The site on the BON domain of DolP, an outer membrane lipoprotein of Escherichia coli, posed a problem of mixed chemistry. A binder had to cover small nonpolar side chains and exposed backbone while satisfying nearby charges of both signs.

Target sequence: DDGTLEVRVNSALSKDEQIKKEARINVTAYQGKVLLVGQSPNAELSARAKQIAMGVDGANEVYNEIRQGQ

The starting binder was a 121-residue nanobody: QVQLQESGGGLVQPGSSLRLSCAASGFTFSKRSMAWVRQAPGKGPEWVSSINHLGNYTWYATSVKGRFSISRDNPSKTLYLQMNSLRPEDSAVYYCARTEGAYPYAEEDYRGQGTQVTVSS

Modelled complex:
Amino acid sequence: DDGTLEVRVNSALSKDEQIKKEARINVTAYQGKVLLVGQSPNAELSARAKQIAMGVDGANEVYNEIRQGQ
Amino acid sequence: QVQLQESGGGLVQPGSSLRLSCAASGFTFSKRSMAWVRQAPGKGPEWVSSINHLGNYTWYATSVKGRFSISRDNPSKTLYLQMNSLRPEDSAVYYCARTEGAYPYAEEDYRGQGTQVTVSS
Repeated sequence: DDGTLEVRVNSALSKDEQIKKEARINVTAYQGKVLLVGQSPNAELSARAKQIAMGVDGANEVYNEIRQGQ
Repeated sequence: QVQLQESGGGLVQPGSSLRLSCAASGFTFSKRSMAWVRQAPGKGPEWVSSINHLGNYTWYATSVKGRFSISRDNPSKTLYLQMNSLRPEDSAVYYCARTEGAYPYAEEDYRGQGTQVTVSS
């Protein structure tokens, strides 16, 4: 369900050491749709966060609203 | 009761292509991410490629990117690996794996028995 999906996406993101150390990402999930918001130092890391989230079972759509910045 | 059965391996010459298949049963295939992992003699396992549950996001090891293509057919519960431009260093036992996700560092929770690929002149 949505709560389990949020936990699994957060778990997946936490396994990427660069994201863990350099980005601050909040995850919301609803009916297989995942919203990523927060801050990342660059576009490559933000795009990687979206790709990781799409790799989580049950994440059918991912909306990437992560902003560049410190 | 989870079963993953790989097939399609063989002995081929460098530059050849092979298509590996993996038949899955005992779980809801369309809800799970899958991967290919290979192991050459005397080496540890090496992740090759992953695909998400929908089949619309794929990941590749740098050593195979551009040469290998992972795909899946959810109605037939089958995972594929198309291997082109094979090199001797691709020789290994190739395993189909069910994983917790298709992202880097995702762990496998089940692996098949493997199919041998040997690339030799």

All structures and binding changes were computed, not measured, and reflected how a structure prediction rated each variant's interface. Numbering runs sequentially along each chain rather than by an antibody scheme, and residues belong to the binder unless marked as the target's.

## Round 1: CDR2 and CDR3

The first swaps were p.Tyr57Phe, p.Glu100Arg and p.Tyr103Ile. Tyr57 had rested on target Gln51 and Met54, Glu100 had paired with target Lys15, and Tyr103 had covered target Ala12, Ile52, Gly55 and Val56.

Of the two designs, the starting one was predicted to be by far the better binder. The variant could not be placed reliably. Arginine may have repelled the target lysine, but losing a hydroxyl or an aromatic ring could also have mattered.

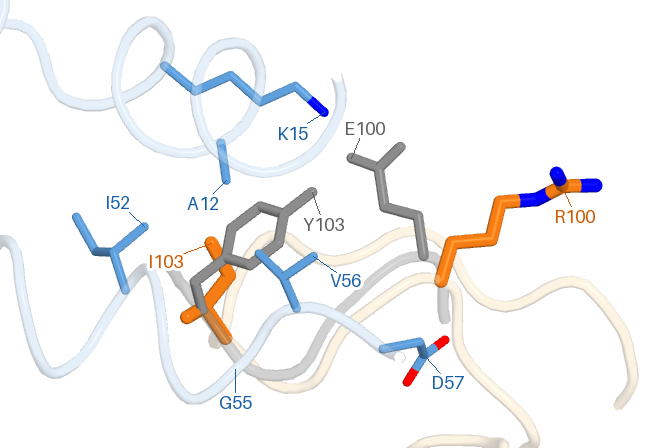
The swaps p.Tyr103Ile and p.Glu100Arg, with old side chains gray, new ones orange, and target Ala12, Lys15, Ile52, Gly55, Val56 and Asp57 blue. The close-ups each come from a single predicted structure, whose polar contacts are dashed; the discussion ignores those that don't recur across predictions.

## Round 2: All three loops

Next came p.Ser33Tyr, p.Tyr57Asn and p.Thr99Asn. Ser33 had hydrogen-bonded to target Asp57 and the target Gly55 backbone. Tyr57 had lain against target Gln51 and Met54, while Thr99 had grazed target Asp57.

These swaps sharply lowered predicted affinity, leaving no dependable binding geometry. Tyrosine may have been too large for the serine's place, though no swap was tested alone.

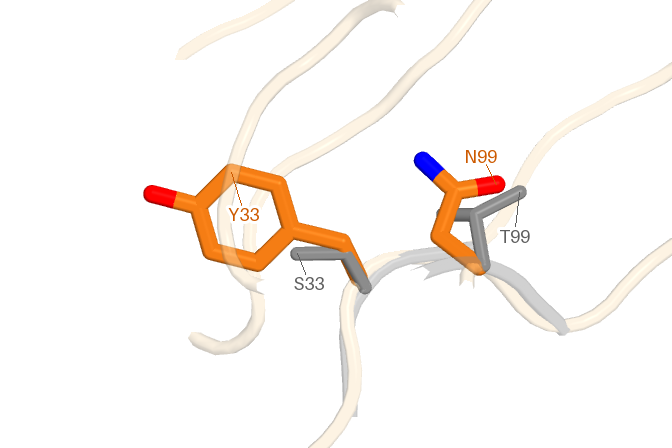
The swaps p.Ser33Tyr and p.Thr99Asn, with the old binder laid onto the new pose.

## Round 3: Positions 32 and 56

This round paired p.Arg32Lys in CDR1 with p.Asn56Ile in CDR2. Arg32 had formed a salt bridge with target Asp57, and Asn56 had brushed target Met54.

Under these swaps, predicted affinity went down, and the binder's placement became uncertain. Lysine kept the charge, so the cost may have come from losing arginine's reach and forked hydrogen bonding, or from replacing the asparagine.

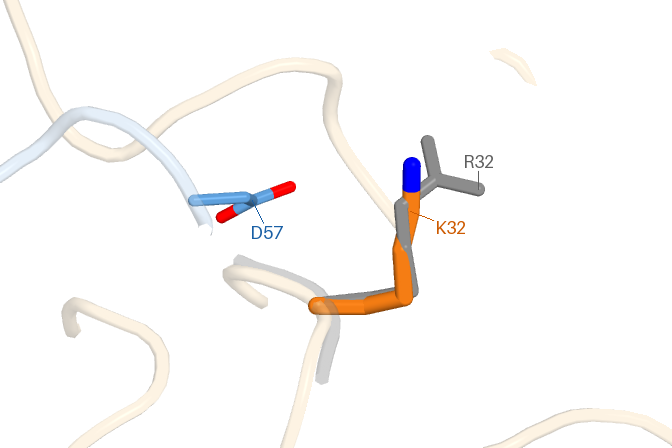
The swap p.Arg32Lys beside target Asp57.

## Round 4: Positions 99 and 104

The CDR3 swaps p.Thr99Ser and p.Pro104Arg replaced residues that had only skimmed target Asp57 and Ile52, respectively.

In a word, the prediction was neutral, and the starting design remained the running best. Ser99 kept the faint contact, while Arg104 found no lasting partner. Trp59 gained a hydrogen bond to target Gln51 as Glu100 lost its salt bridge, so gains and losses may have cancelled.

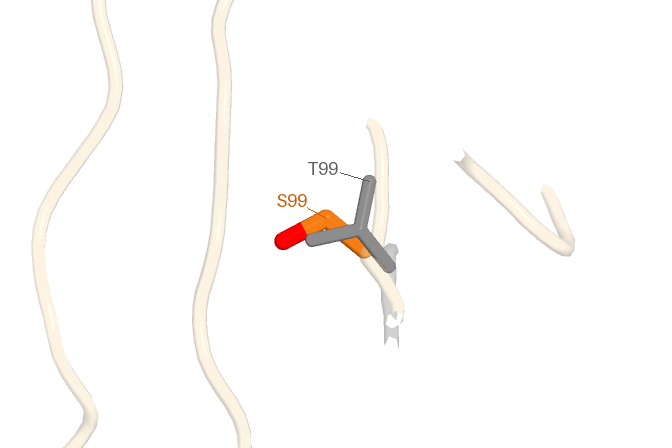
The swap p.Thr99Ser in close-up.

## Round 5: Positions 54 and 59

In CDR2, p.Leu54Asn and p.Trp59Thr replaced a leucine lying against target Asn60 and a tryptophan lying against target Gln51.

The variant was a weaker predicted binder than the running best. Asn54 hydrogen-bonded to target Asn60, but Thr59 made no steady contact and Arg32 lost its salt bridge. New hydrogen bonds apparently did not repay those losses, perhaps because exposed polar groups bond just as readily to water.

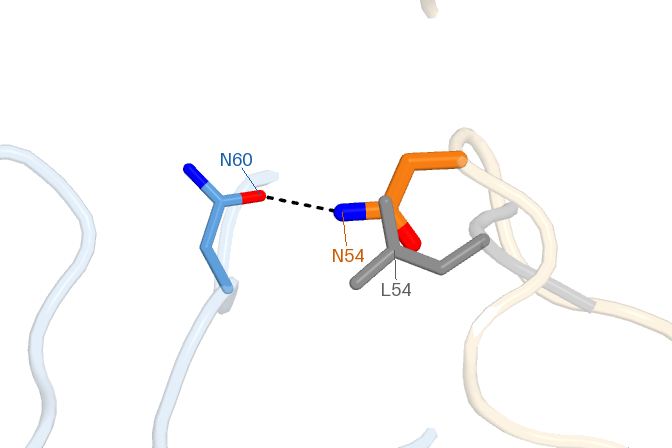
The swap p.Leu54Asn beside target Asn60.

## Round 6: Position 106

The single swap p.Ala106Asp changed a CDR3 residue that had made no steady contact with the target.

The predicted consequence was strengthened binding, and the variant became the running best. Asp106 just reached target Lys15, which Glu100 released, while Trp59 gained a hydrogen bond to target Gln51 and contact with target Gly55. Attraction to the lysine or a shift in the loop may have helped, since the direct contact was slight.

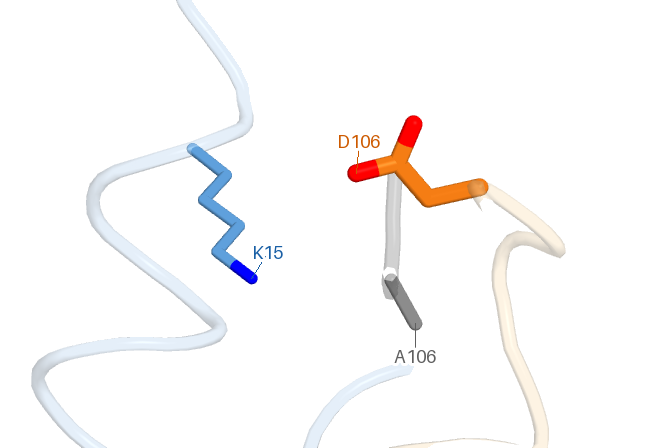
The swap p.Ala106Asp beside target Lys15.

## Round 7: Positions 101 and 108

Two tyrosines entered CDR3 through p.Gly101Tyr and p.Glu108Tyr. Gly101 had grazed target Gly55, and Glu108 had lacked a regular target partner.

Between the running best and the variant, the better predicted binder was the variant, so both swaps were carried forward. Tyr101 settled against target Ala12 and Lys15, while Tyr108 stayed unengaged. A ring covering the alanine and the lysine's hydrocarbon stem was the likelier explanation, although it was not isolated.

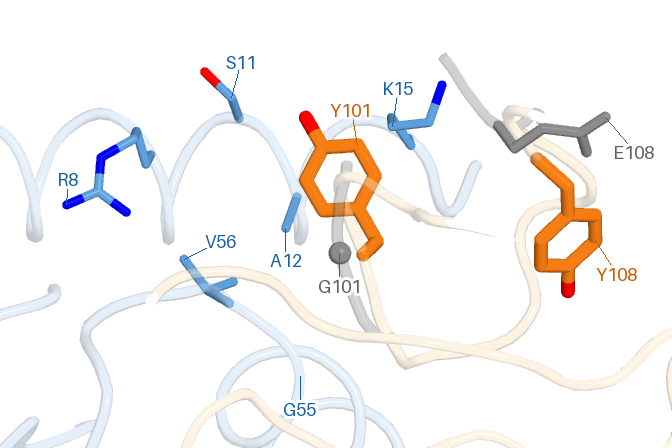
The swaps p.Gly101Tyr and p.Glu108Tyr with target Arg8, Ser11, Ala12, Lys15, Gly55 and Val56.

## Round 8: Positions 31 and 106

Here p.Lys31Asp reversed a CDR1 charge at the edge of target Asp57, and p.Asp106Gly removed an acid that by then had no steady target contact.

Together they left predicted affinity about unchanged, and neither was kept. Asp31 still brushed target Asp57, and Gly106 held no partner. The aspartate at 106 may have become dispensable, with Glu107 pairing with target Lys15 in the running best.

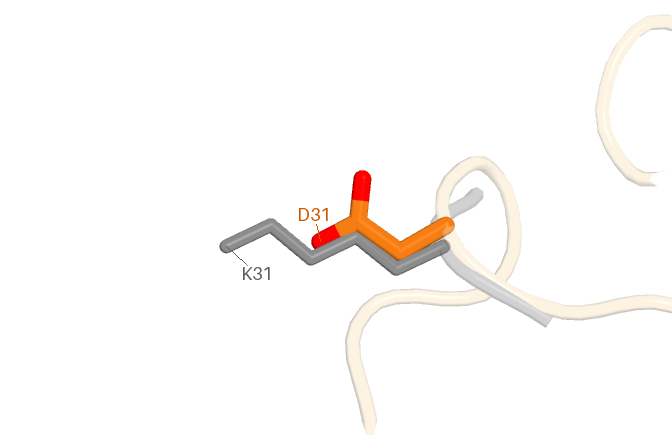
The swap p.Lys31Asp in close-up.

## Round 9: Position 107

The swap p.Glu107Asp shortened by one methylene the CDR3 side chain that had formed a salt bridge with target Lys15.

Under this swap, predicted affinity went down steeply. Asp107 made no lasting target contact, and hydrogen bonds from Asn56, Tyr57 and Trp59 also disappeared. Because the charge was unchanged, the likely problem was reach.

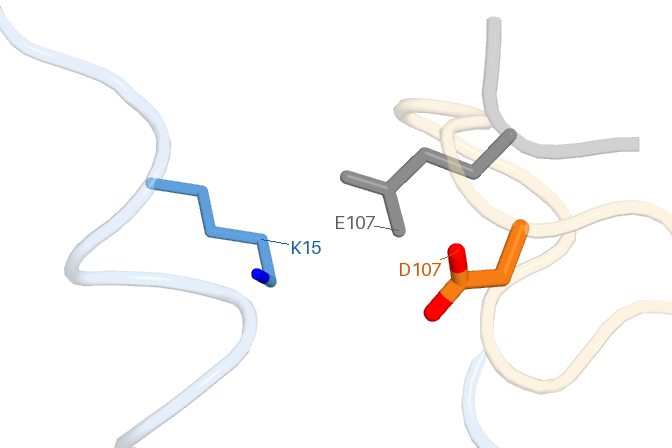
The swap p.Glu107Asp with target Lys15.

## Round 10: Position 53

In CDR2, p.His53Val replaced a ring that had lain over target Asp57 and Gly58 and hydrogen-bonded to target Asn60 and the target Gly58 backbone.

Summed up in a word, predicted binding was worse. Val53 retained only the contact with target Asp57, and Arg32 lost its salt bridge. This polar target loop probably suited a flat, hydrogen-bonding ring better than a branched hydrocarbon.

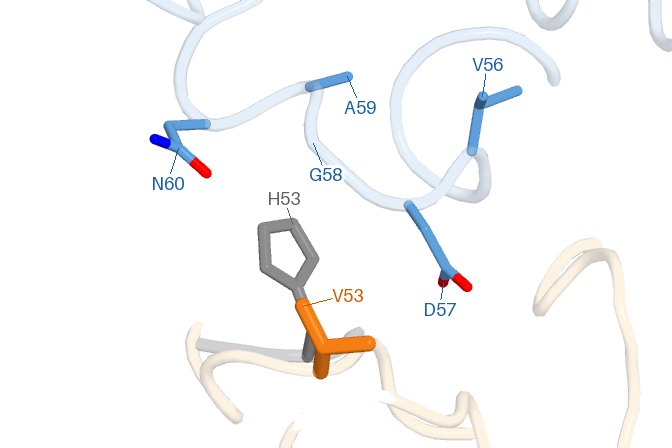
The swap p.His53Val with target Val56, Asp57, Gly58, Ala59 and Asn60.

## Round 11: Positions 31, 32 and 52

This round combined p.Lys31Tyr, p.Arg32Val and p.Asn52Asp. Lys31 had skimmed target Asp57, Arg32 had formed a salt bridge with it, and Asn52 in CDR2 had lightly touched target Met54 and Ala59.

The variant was a far weaker predicted binder than the running best, with no trustworthy placement. Removing two positive charges and adding an acid plausibly disfavored the approach to target Asp57.

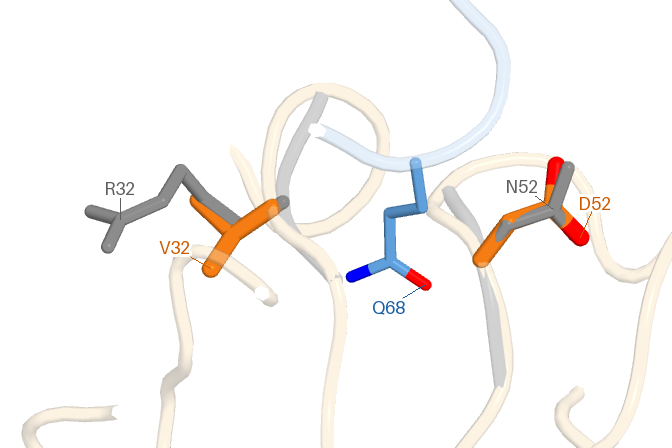
The swaps p.Asn52Asp and p.Arg32Val with target Gln68, the old binder laid onto the new pose.

## Round 12: Position 31

On its own, p.Lys31Ser removed the CDR1 lysine that had brushed target Asp57.

The modelled consequence was slightly weakened binding. Ser31 kept the marginal contact, while Asn56 and Tyr57 lost hydrogen bonds to the target backbone. Those bonds had also vanished in the neutral round 8, which put an acid here, so neither contacts nor charge clearly explained the dip.

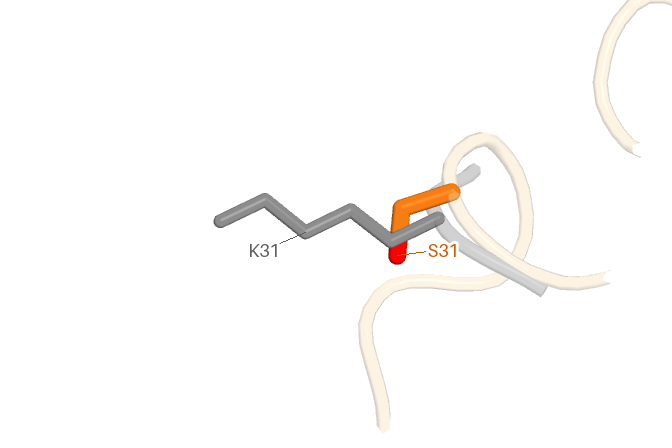
The swap p.Lys31Ser in close-up.

## Round 13: Positions 99, 106 and 108

CDR3 received p.Thr99Val, p.Asp106Gly and p.Tyr108Glu. Thr99 had grazed target Asp57, and the other two had held no steady target contact.

Of the running best and the variant, neither was the better predicted binder, and the swaps were dropped. The new residues were as peripheral as the old. Restoring Glu108 without a net cost supported, without proving, the idea that Tyr101 had driven round 7.

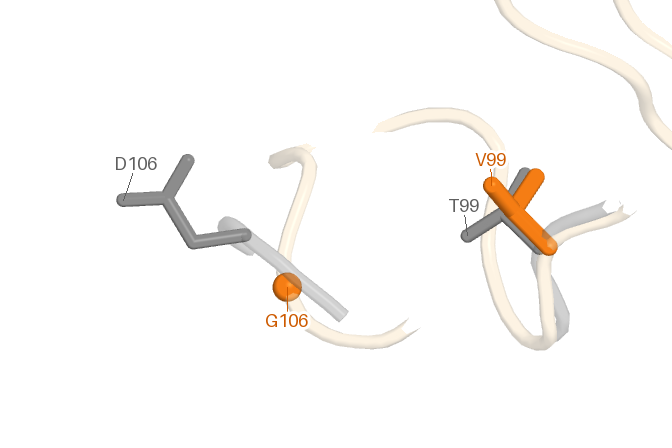
The swaps p.Thr99Val and p.Asp106Gly in close-up.

## Round 14: Position 105

The swap p.Tyr105His changed a CDR3 residue that had hydrogen-bonded to the target Ala12 backbone and leaned on target Lys15 and Ile52.

What it did was lower predicted affinity. His105 had no persistent target contact, and new hydrogen bonds from Ser33 and Asn52 did not compensate. The smaller ring probably could not span the gap to the target helix.

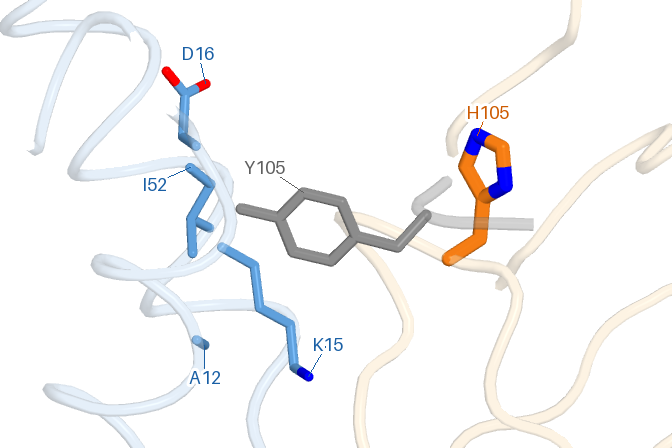
The swap p.Tyr105His with target Ala12, Lys15, Asp16 and Ile52.

## Round 15: Positions 31, 99 and 100

Here p.Lys31Ser returned alongside p.Thr99Ala and p.Glu100Ile. All three old residues had lightly touched target Asp57, and Glu100 had also brushed target Gly55.

Under these swaps, predicted affinity went up, and the variant became the running best. The new residues still only skimmed target Asp57, but Tyr101, Pro104 and Tyr105 gained packing against target Val56, Ile52 and Ala12, respectively. Since Ser31 alone had been slightly unfavorable, the benefit probably involved the CDR3 swaps, perhaps by removing an acid near target Asp57 or reseating the loop.

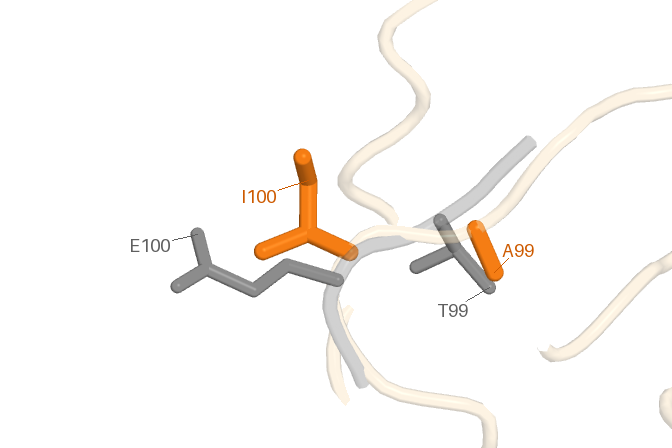
The swaps p.Glu100Ile and p.Thr99Ala in close-up.

## Round 16: Position 57

In CDR2, p.Tyr57Arg replaced the ring that had rested on target Met54.

In brief, predicted binding was far worse, and no reliable complex emerged. A flexible, charged side chain was presumably a poor cover for methionine. The earlier variants at this position had also fared badly, though each carried other swaps.

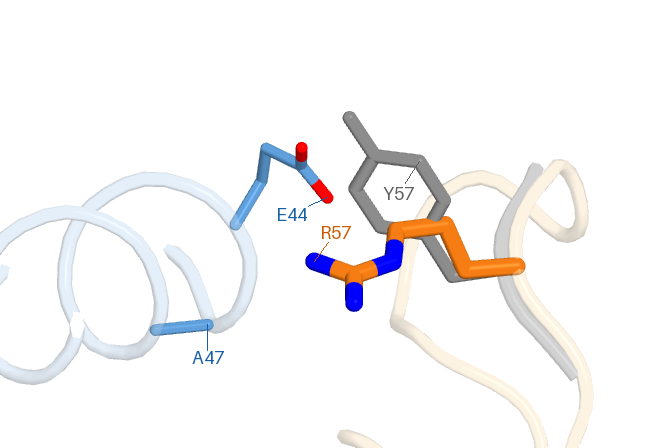
The swap p.Tyr57Arg with target Glu44 and Ala47, the old binder laid onto the new pose.

## The design and its target

The best design overall came from round 15 and was predicted to bind far better than the start, with a confidently modelled interface. It carried p.Lys31Ser, p.Thr99Ala, p.Glu100Ile, p.Gly101Tyr, p.Ala106Asp and p.Glu108Tyr.

Final sequence: QVQLQESGGGLVQPGSSLRLSCAASGFTFSSRSMAWVRQAPGKGPEWVSSINHLGNYTWYATSVKGRFSISRDNPSKTLYLQMNSLRPEDSAVYYCARAIYAYPYDEYDYRGQGTQVTVSS

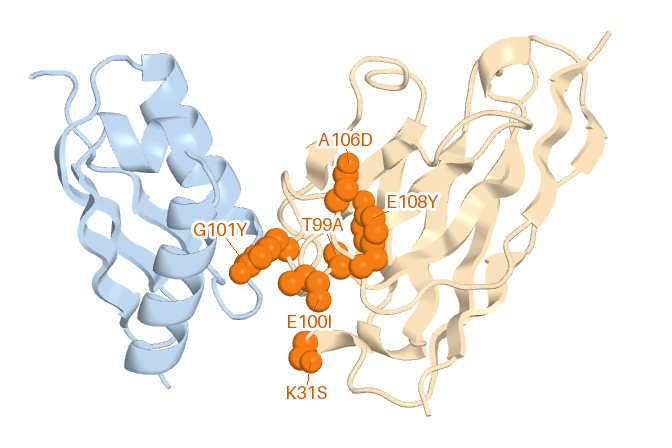
The whole final complex, with the target pale blue, the binder pale orange and side chains that differ from the start as orange spheres.

The predictions favored polar partners for the target loop from Asp57 to Asn60: arginine at binder position 32, a small hydrogen-bonding serine at 33 and histidine at 53. Of these, only the histidine was tested alone.

Over the target helices, they favored aromatic rings. Tyr57 and Trp59 covered target Met54, Tyr103 met target Gln51, and Tyr101 and Tyr105 lay against target Ala12 and Lys15. Ala102 added a backbone hydrogen bond to target Gly55, and position 107 called for an acid with glutamate's reach to pair with target Lys15.

Positions 31, 99, 106 and 108 appeared more tolerant. The predictions argued against shortening Glu107 or Tyr105, making position 53 nonpolar or putting arginine at 57, and, on the evidence of combined swaps, against losing Arg32 or Trp59 or enlarging Ser33.